The surface this binder covers on bacterial 2-amino-4-hydroxy-6-hydroxymethyldihydropteridine pyrophosphokinase, an enzyme of folate synthesis, is built from strands, short stretches of helix and several loops. It mixes aromatic side chains with acidic and basic ones. The binder is a 74-residue miniprotein with two helices.

The target sequence is: MVWACVGIGSNIEPGQNVRRALAELRRRFGALTISTIYANPAVGFAGDDFLNLAVKFATALPVHELAAQLRAIEARHPARGGAAKFTARALDLDLLLYGDRVVDSPSLRVPRPEITRYAFVLRPLAEIAGDCLHPLLGVTLAELWVRFDRSQALLRPIVLPIE

The starting binder is: SDDDDEEAIEEAIEELAEAVAEVIEILREILDNPEGLSYEMLAELYEALKEAKYALQHVMIVLAERRARRRRRR

Predicted starting complex, target first:
Amino acid sequence: MVWACVGIGSNIEPGQNVRRALAELRRRFGALTISTIYANPAVGFAGDDFLNLAVKFATALPVHELAAQLRAIEARHPARGGAAKFTARALDLDLLLYGDRVVDSPSLRVPRPEITRYAFVLRPLAEIAGDCLHPLLGVTLAELWVRFDRSQALLRPIVLPIE
Amino acid sequence: SDDDDEEAIEEAIEELAEAVAEVIEILREILDNPEGLSYEMLAELYEALKEAKYALQHVMIVLAERRARRRRRR
Repeated sequence: MVWACVGIGSNIEPGQNVRRALAELRRRFGALTISTIYANPAVGFAGDDFLNLAVKFATALPVHELAAQLRAIEARHPARGGAAKFTARALDLDLLLYGDRVVDSPSLRVPRPEITRYAFVLRPLAEIAGDCLHPLLGVTLAELWVRFDRSQALLRPIVLPIE
Repeated sequence: SDDDDEEAIEEAIEELAEAVAEVIEILREILDNPEGLSYEMLAELYEALKEAKYALQHVMIVLAERRARRRRRR
């Protein structure tokens, strides 16, 4: 059993799609630790902000099988038809961490490089897994968040009825 | 300040450009030998696209924040 951390993002009906994703992840992987949900503004879209959050759960699945199952869940939430655009996403699920494993292959990067690049990835992850070490950097995710350039971290926490 | 906003936007766009350049490099490899297209190359492309997606989201956030700051100055 290892702790897996998964990043979740959506900007198409994001409340509905986040709720659906959480229900499916709970059904497949059991009990989830769920971060605060953060809203990010989305310039260039009509109306919807991005929602970003992270979840943590225990799993016995091998890392590549877990990643494949996350891709399968994404595939069931395609962008709405018509003039779909690269920036329009019903659901993104990204394996951020898998215990202390380092995977560096063409098809899978764990820990994901975005953990240290973007507040909308790091903030929710550090909230639920702050005591975990980043396996490549050897510092905790909480310490990474303290060091992060917070002048550009204008995330807005929101409350969704998730049950 | 306006200078801080412009610098933040330029940095975000540079990150996006780097991510897109990686996507283009992989696509050029595929186009150079389409008969050799493999699952591994498509998985590599998929991962590069995820990185570009995150970079683009960041650009959109930085632009929205500049717009909000400019509205507050009035």

All the structures and binding effects here are inferred by computation, and none has been measured.

At the outset, the binder's second helix lies across this surface. Its earlier turns meet the target's Arg71, Glu74 and the loop around Pro106. Its middle faces the target's Asp92, Asp94, Tyr118 and Phe120, and its later turns reach Pro41 and Leu154. Each round makes its changes on the best design so far.

The first round combines E40L, E44G and K50A, which appear to compromise predicted binding. The variant cannot be placed reliably on the target. In the starting design, binder Glu40 grazes the target's Pro106 and Glu44 rests against it, while Lys50 forms salt bridges to the target's Glu74 and Asp94 and a hydrogen bond to the Leu93 backbone. Losing that lysine is my first suspect, but glycine can also loosen a helix, and the three changes are not separated.

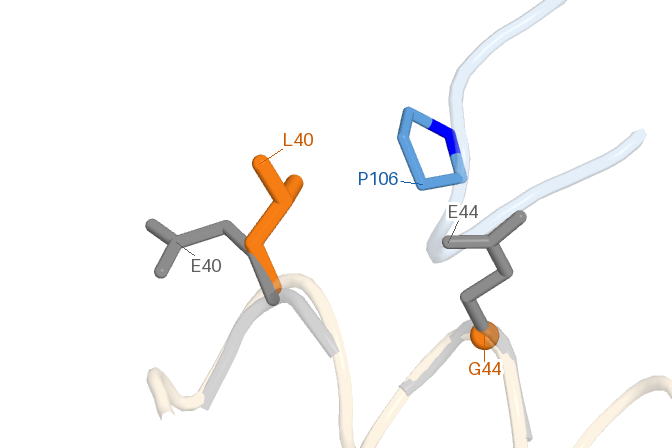
E40L and E44G near target Pro106, with the variant laid onto the earlier pose, old side chains in gray, new ones in orange and target residues in blue. The close-ups each come from a single predicted structure, whose polar contacts are dashed; only those that persist from model to model count as bonds in the text.

In the variant with E11Y and L56A, the modelled interaction is preserved. Position 11, on the first helix, has no lasting contact with either side chain. Binder Leu56 leans on the target's Thr87, whereas alanine only brushes Phe86 and Thr87, so the leucine seems to contribute little. The starting design stays in place.

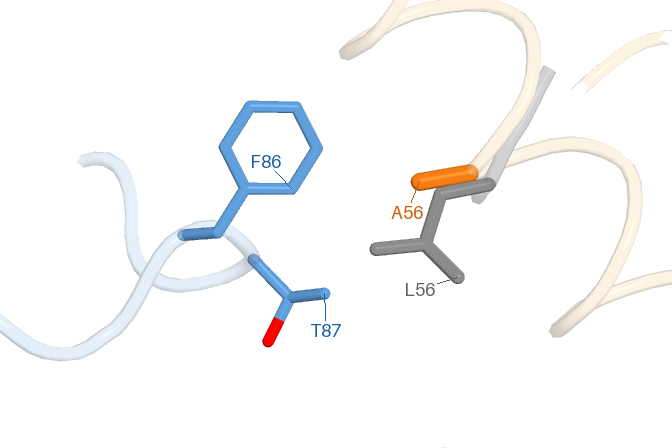
L56A beside target Phe86 and Thr87.

For the binder carrying E40Y, Y46L and Q57N, the predicted association is disfavored relative to the starting design. No dependable pose emerges. Besides altering the light touch at position 40, the changes replace binder Tyr46, which lies against the target's Arg71 and hydrogen-bonds to Glu74. They also shorten Gln57, which sits against the target's Phe50 and Phe120 and hydrogen-bonds to Asn52. Any of these could contribute.

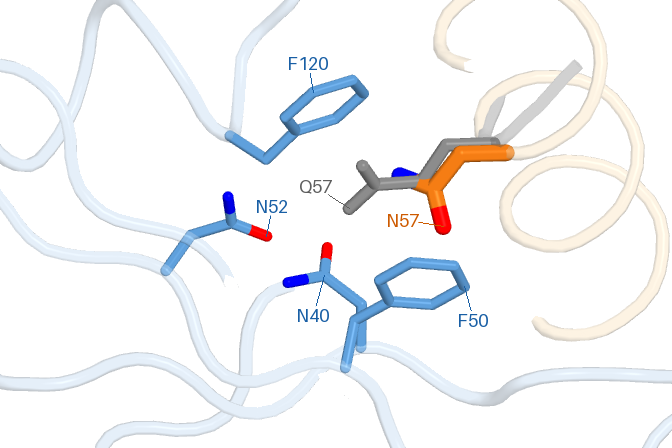
Q57N laid onto the earlier pose, with target Asn40, Phe50, Asn52 and Phe120.

The computed affinity of the Q57D variant comes out behind that of the starting design. Again the placement is uncertain, and this time a single change is responsible. Aspartate is a carbon shorter than glutamine and puts a charge where a neutral amide lay against two of the target's aromatic rings. I infer that the site needs glutamine's reach to target Asn52, which asparagine would also lack.

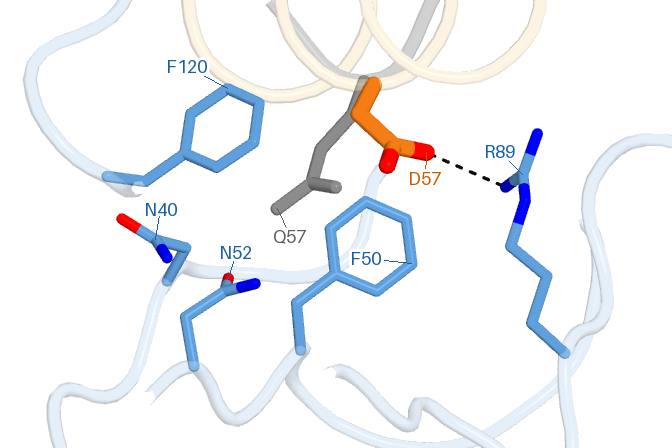
Q57D among target Asn40, Phe50, Asn52, Arg89 and Phe120.

With Y54F included, the binder is expected to outbind the starting design. The ring keeps its place against the target's Asp94, Glu114, Tyr118, Phe120 and Val121, giving up only the hydrogen bond to Asp94. Elsewhere, binder Glu47 picks up contact with target Leu108. Probably the hydroxyl costs more to strip of water than its hydrogen bond repays. Phe54 is carried forward.

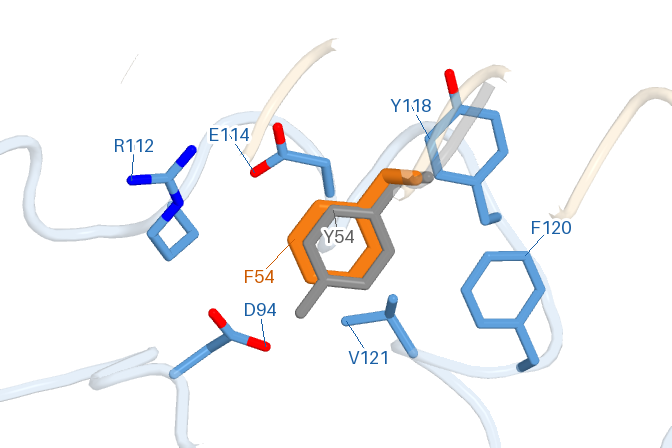
Y54F surrounded by target Asp94, Arg112, Glu114, Tyr118, Phe120 and Val121.

With E15R, predicted binding comes out about equal to that of the best design so far. Glu15, on the binder's first helix, hydrogen-bonds to the target's Tyr118, and arginine lies against that residue instead. One contact seems to substitute for the other, and the glutamate stays.

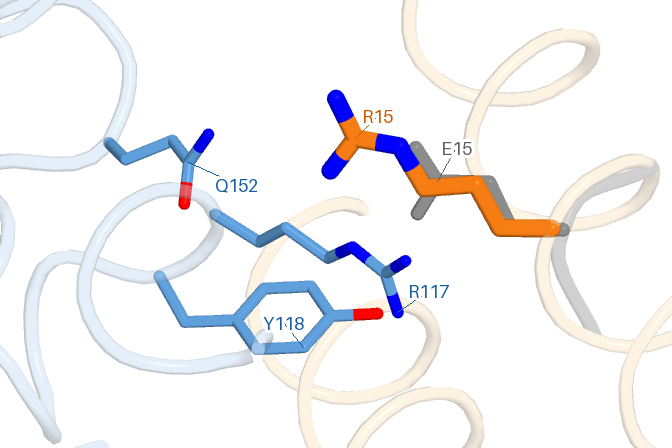
E15R near target Arg117, Tyr118 and Gln152.

R28Q and Y46D together appear to boost binding in the model. Position 28, on the first helix, stays clear of the target before and after. At position 46, tyrosine's contacts with the target's Arg71 and Glu74 dwindle to a slight touch of aspartate on Arg71. An acid beside an arginine is reasonable chemistry, but these contacts do not explain the gain, and neither change is tested alone. Both are kept.

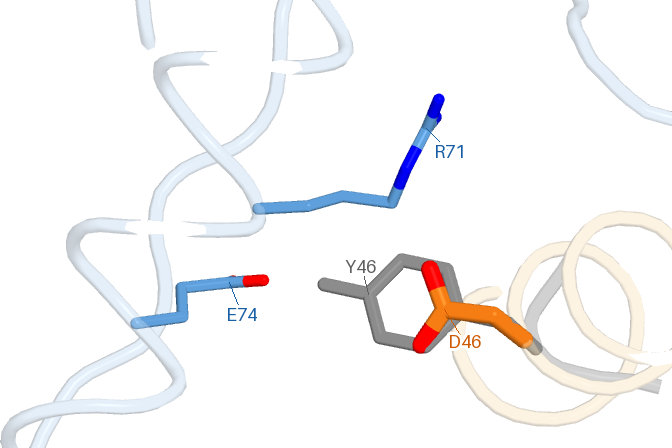
Y46D beside target Arg71 and Glu74.

In the variant with A55R, L56S and L63V, the computed interaction holds at about the same strength. Binder Ala55 just reaches the target's Tyr118, while arginine there brings a positive charge close to target Arg117. Ser56 lets go of target Thr87, and Val63 finds target Val43, which leucine did not hold. Binder Asp46 gains a salt bridge to Arg71, and Glu15 loses its hydrogen bond to Tyr118. Gains and losses may cancel, and none of the changes is retained.

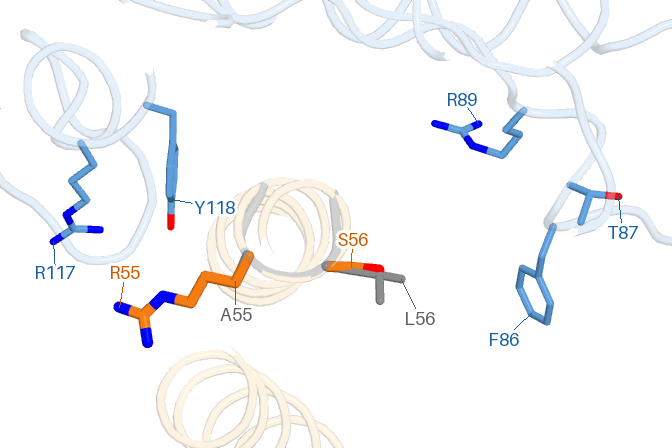
L56S and A55R with target Phe86, Thr87, Arg89, Arg117 and Tyr118.

For the binder carrying E65S, the predicted association is on par with the best design so far. Serine, late in the second helix, keeps glutamate's contact with the target's Leu154 and adds a hydrogen bond to the Gln152 backbone. Such a bond may merely replace one to water. The design is left as it is.

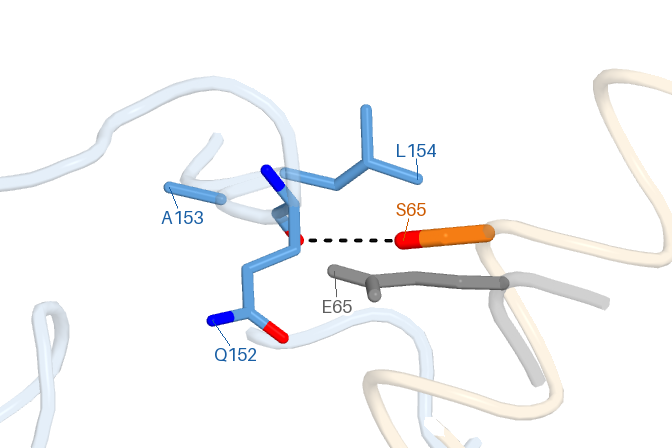
E65S next to target Gln152, Ala153 and Leu154.

The expected affinity of the variant with E47K, Q57P and A64R comes out far behind, with no trustworthy pose. Binder Glu47 had a salt bridge to the target's Arg112 and lay along Pro106, Ser107 and Leu108, and lysine reverses its charge. Proline removes the Gln57 contacts and is likely to disrupt the middle of the helix. Arginine puts a long charged chain where Ala64 met target Pro41. The blame cannot be apportioned.

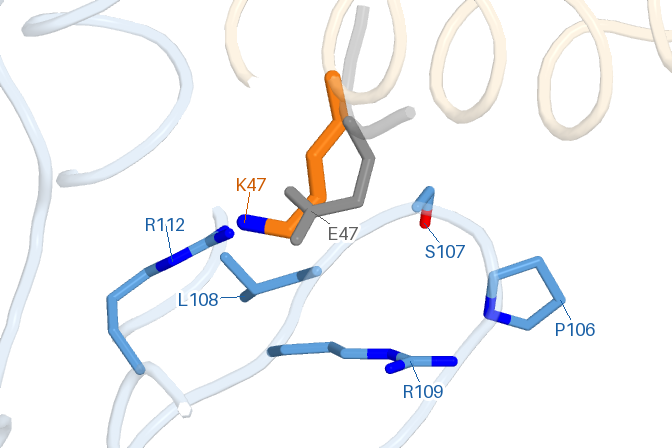
E47K laid onto the earlier pose, with target Pro106, Ser107, Leu108, Arg109 and Arg112.

Given E65I, the binder is predicted to outbind the best design so far. Where glutamate touched only the target's Leu154, isoleucine lies against Gln152, Ala153 and Leu154. Binder Ala8 and Val62 also settle against Gln152, and Arg69 hydrogen-bonds to the target's Ser151 backbone. Since serine made no difference here, added nonpolar surface is a likelier cause than loss of the charge. Ile65 is carried forward.

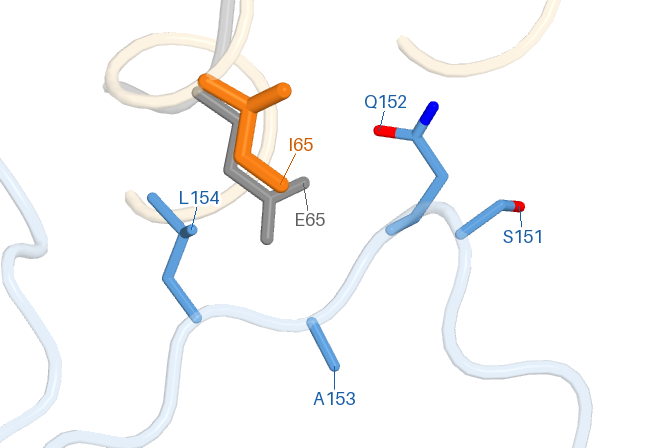
E65I against target Ser151, Gln152, Ala153 and Leu154.

With E47N, modelled binding comes out roughly level with the best design so far. In the current pose, binder Glu47 forms salt bridges to the target's Arg71 and Arg112. Asparagine replaces them with hydrogen bonds to Arg112 and the Pro106 backbone, still touching Ser107 but no longer Leu108, while binder Val62 slips off Gln152. A negative charge is apparently dispensable here, though the change is not adopted in this round.

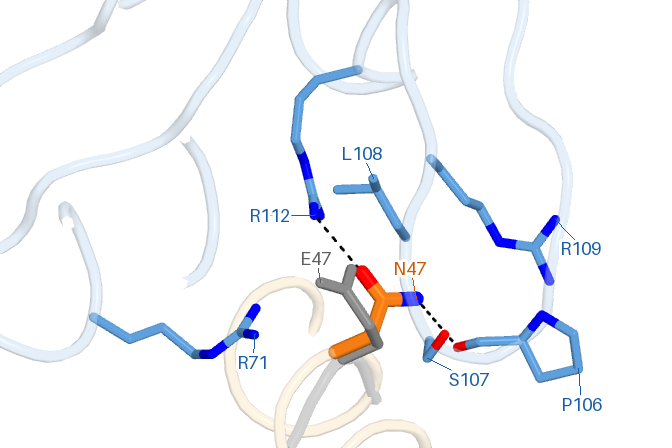
E47N with target Arg71, Arg112 and the stretch from Pro106 to Arg109.

The pair A43K and D46W appears to weaken predicted binding. Binder Ala43 only skims the target's Ser107, whereas lysine reaches both Ser107 and Arg71. Tryptophan covers Arg71 and Glu74 but forfeits the salt bridge that Asp46 now makes to Arg71. The extra contact may be outweighed by taking a negative charge away from that arginine and adding a positive one. The pair is dropped.

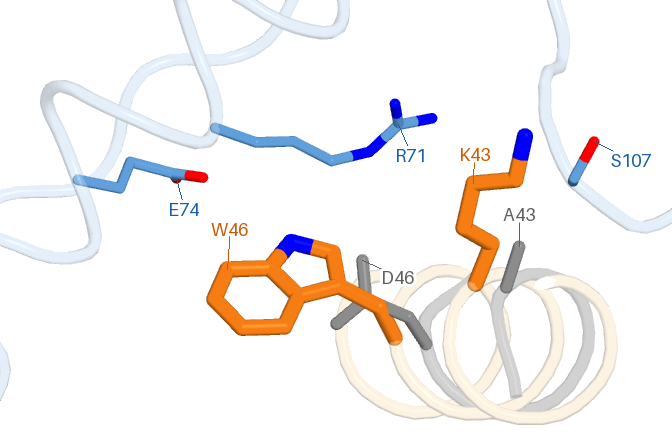
D46W and A43K near target Arg71, Glu74 and Ser107.

In the A64D variant, the computed interaction is weakened. Aspartate keeps alanine's contact with the target's Pro41 and extends to Val43, and binder Glu44 gains contact with target Ser107. Pro41 and Val43 are nonpolar, however, so the likely cost is a carboxylate partly shielded from water with no partner to compensate. Alanine stays.

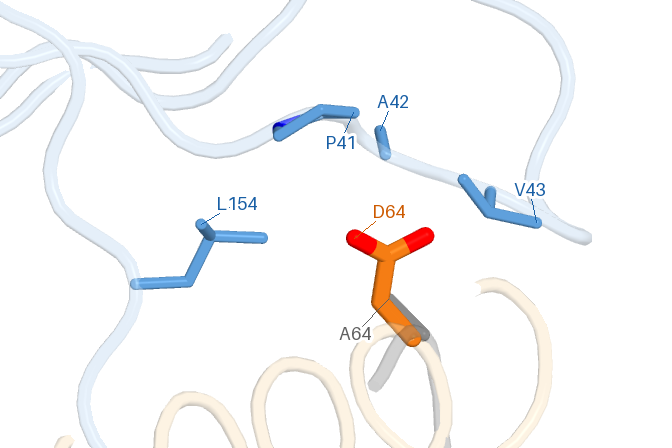
A64D facing target Pro41, Ala42, Val43 and Leu154.

For the binder carrying E47N, L49R and E51R, the predicted association is favored over the best design so far. Asn47 makes the same hydrogen bonds as before. Leu49 has no persistent contact at this stage, while arginine there forms a salt bridge to the target's Asp92, albeit close to Arg89. Position 51 trades a salt bridge with target Arg109 for like-charge proximity to Arg109 and Arg112, and binder Asp46 comes near target Glu74. E47N alone was neutral, so the new bridge to Asp92 is a plausible source of the gain, but it is not isolated and the contacts look mixed. All three changes are kept.

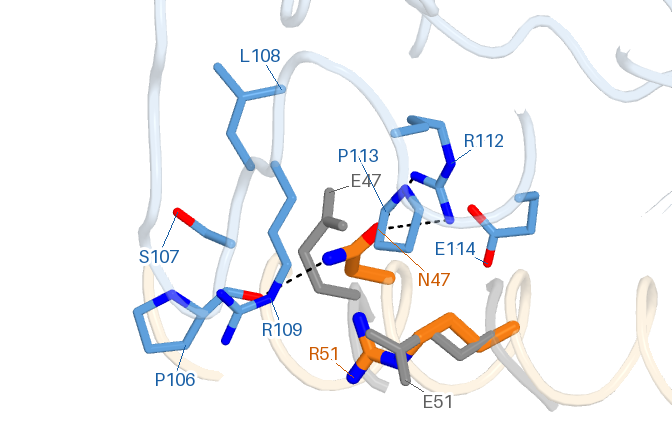
E47N and E51R with target Pro106 to Arg109 and Arg112 to Glu114.

The modelled affinity of the variant with K53V, L56Y and A64W comes out ahead of the best design so far. Valine gives up Lys53's salt bridge to the target's Asp92, already partnered by binder Arg49, and rests on Thr87. Leu56 has drifted out of contact, but tyrosine reaches the target's Phe50 and Thr87. Tryptophan covers the target's Pro41, Val43 and Leu154, which alanine scarcely met.

Elsewhere, binder Val23 and Arg49 gain contact with Phe86 and Glu15 pairs with Arg117, while Met60 leaves Phe50 and Ile65 leaves Leu154. Fuller coverage of nonpolar patches probably helps, although the credit belongs to the set. All three go forward.

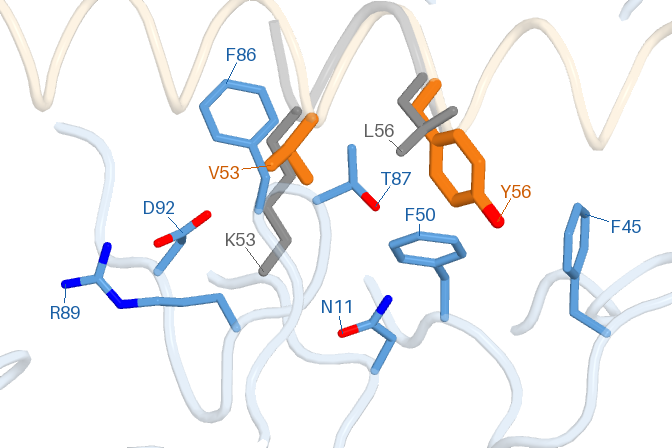
K53V and L56Y near target Phe45, Phe50, Phe86, Thr87, Arg89 and Asp92.

With A8Y, R51F and V62Y included, the binder is expected to underperform the best design so far. Binder Ala8 and Val62 both sit against the target's Gln152, and neither tyrosine keeps that contact. Phe51 removes the like charge near target Arg109 but only grazes Arg112, Glu114 and Arg117. On the first helix, Asp5 loses its hydrogen bond to Gln152, and Glu15 loses both Arg117 and Tyr118. New contacts from binder Glu44, Lys50 and Ile65 evidently do not compensate. The added bulk may displace the first helix, and the changes are discarded.

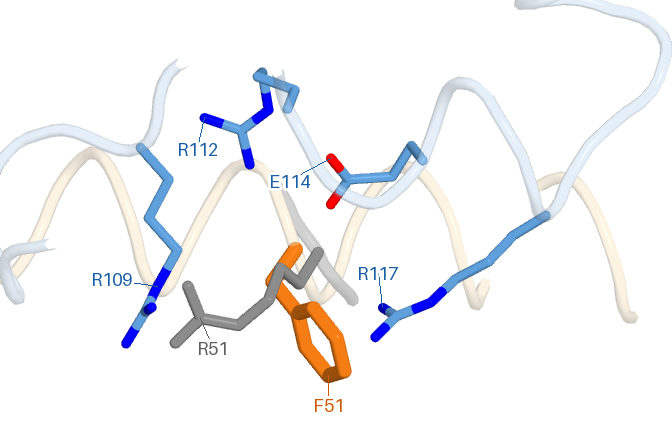
R51F near target Arg109, Arg112, Glu114 and Arg117.

The best design overall therefore carries R28Q, Y46D, E47N, L49R, E51R, K53V, Y54F, L56Y, A64W and E65I. It is predicted to bind far better than the starting design, with a confidently modelled interface.

Its sequence is: SDDDDEEAIEEAIEELAEAVAEVIEILQEILDNPEGLSYEMLAELDNARKRAVFAYQHVMIVLWIRRARRRRRR

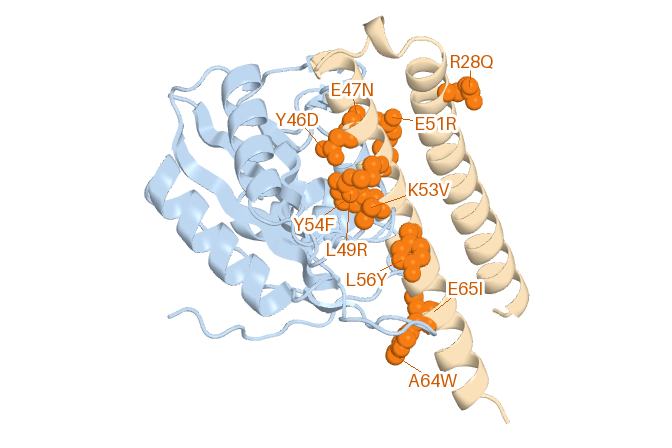
The final complex, with the target in pale blue, the binder in pale orange and side chains that differ from the start as orange spheres.

For this target, the predictions favor a helix anchored at its middle. Binder position 54 prefers phenylalanine to tyrosine against the target's Tyr118, Phe120 and Val121. Position 57 is best left as glutamine, touching the target's Phe50 and Phe120 and bonding to Asn52, since every variant that replaces it loses a reliable pose. Basic side chains at positions 49 and 50 complement the target's Asp92, Glu74 and Asp94, though neither is tested alone.

Further along, the models favor nonpolar coverage. Isoleucine at 65 has direct support, alongside the target's Gln152 and Ala153. Val53, Tyr56 and Trp64 are supported as a group, and binder Met60 and Ile61 cover the target's Phe45, Phe120 and Leu154. Position 47 accepts glutamate or asparagine. The contacts of binder Asp46 and Arg51 remain ambiguous, as each ends up near a like charge.

The predictions argue against aspartate at 57 or 64 and, less directly, against proline in the binding helix, lysine at 43 together with tryptophan at 46, and bulky rings at 8 and 62, where smaller side chains fit against the target's Gln152.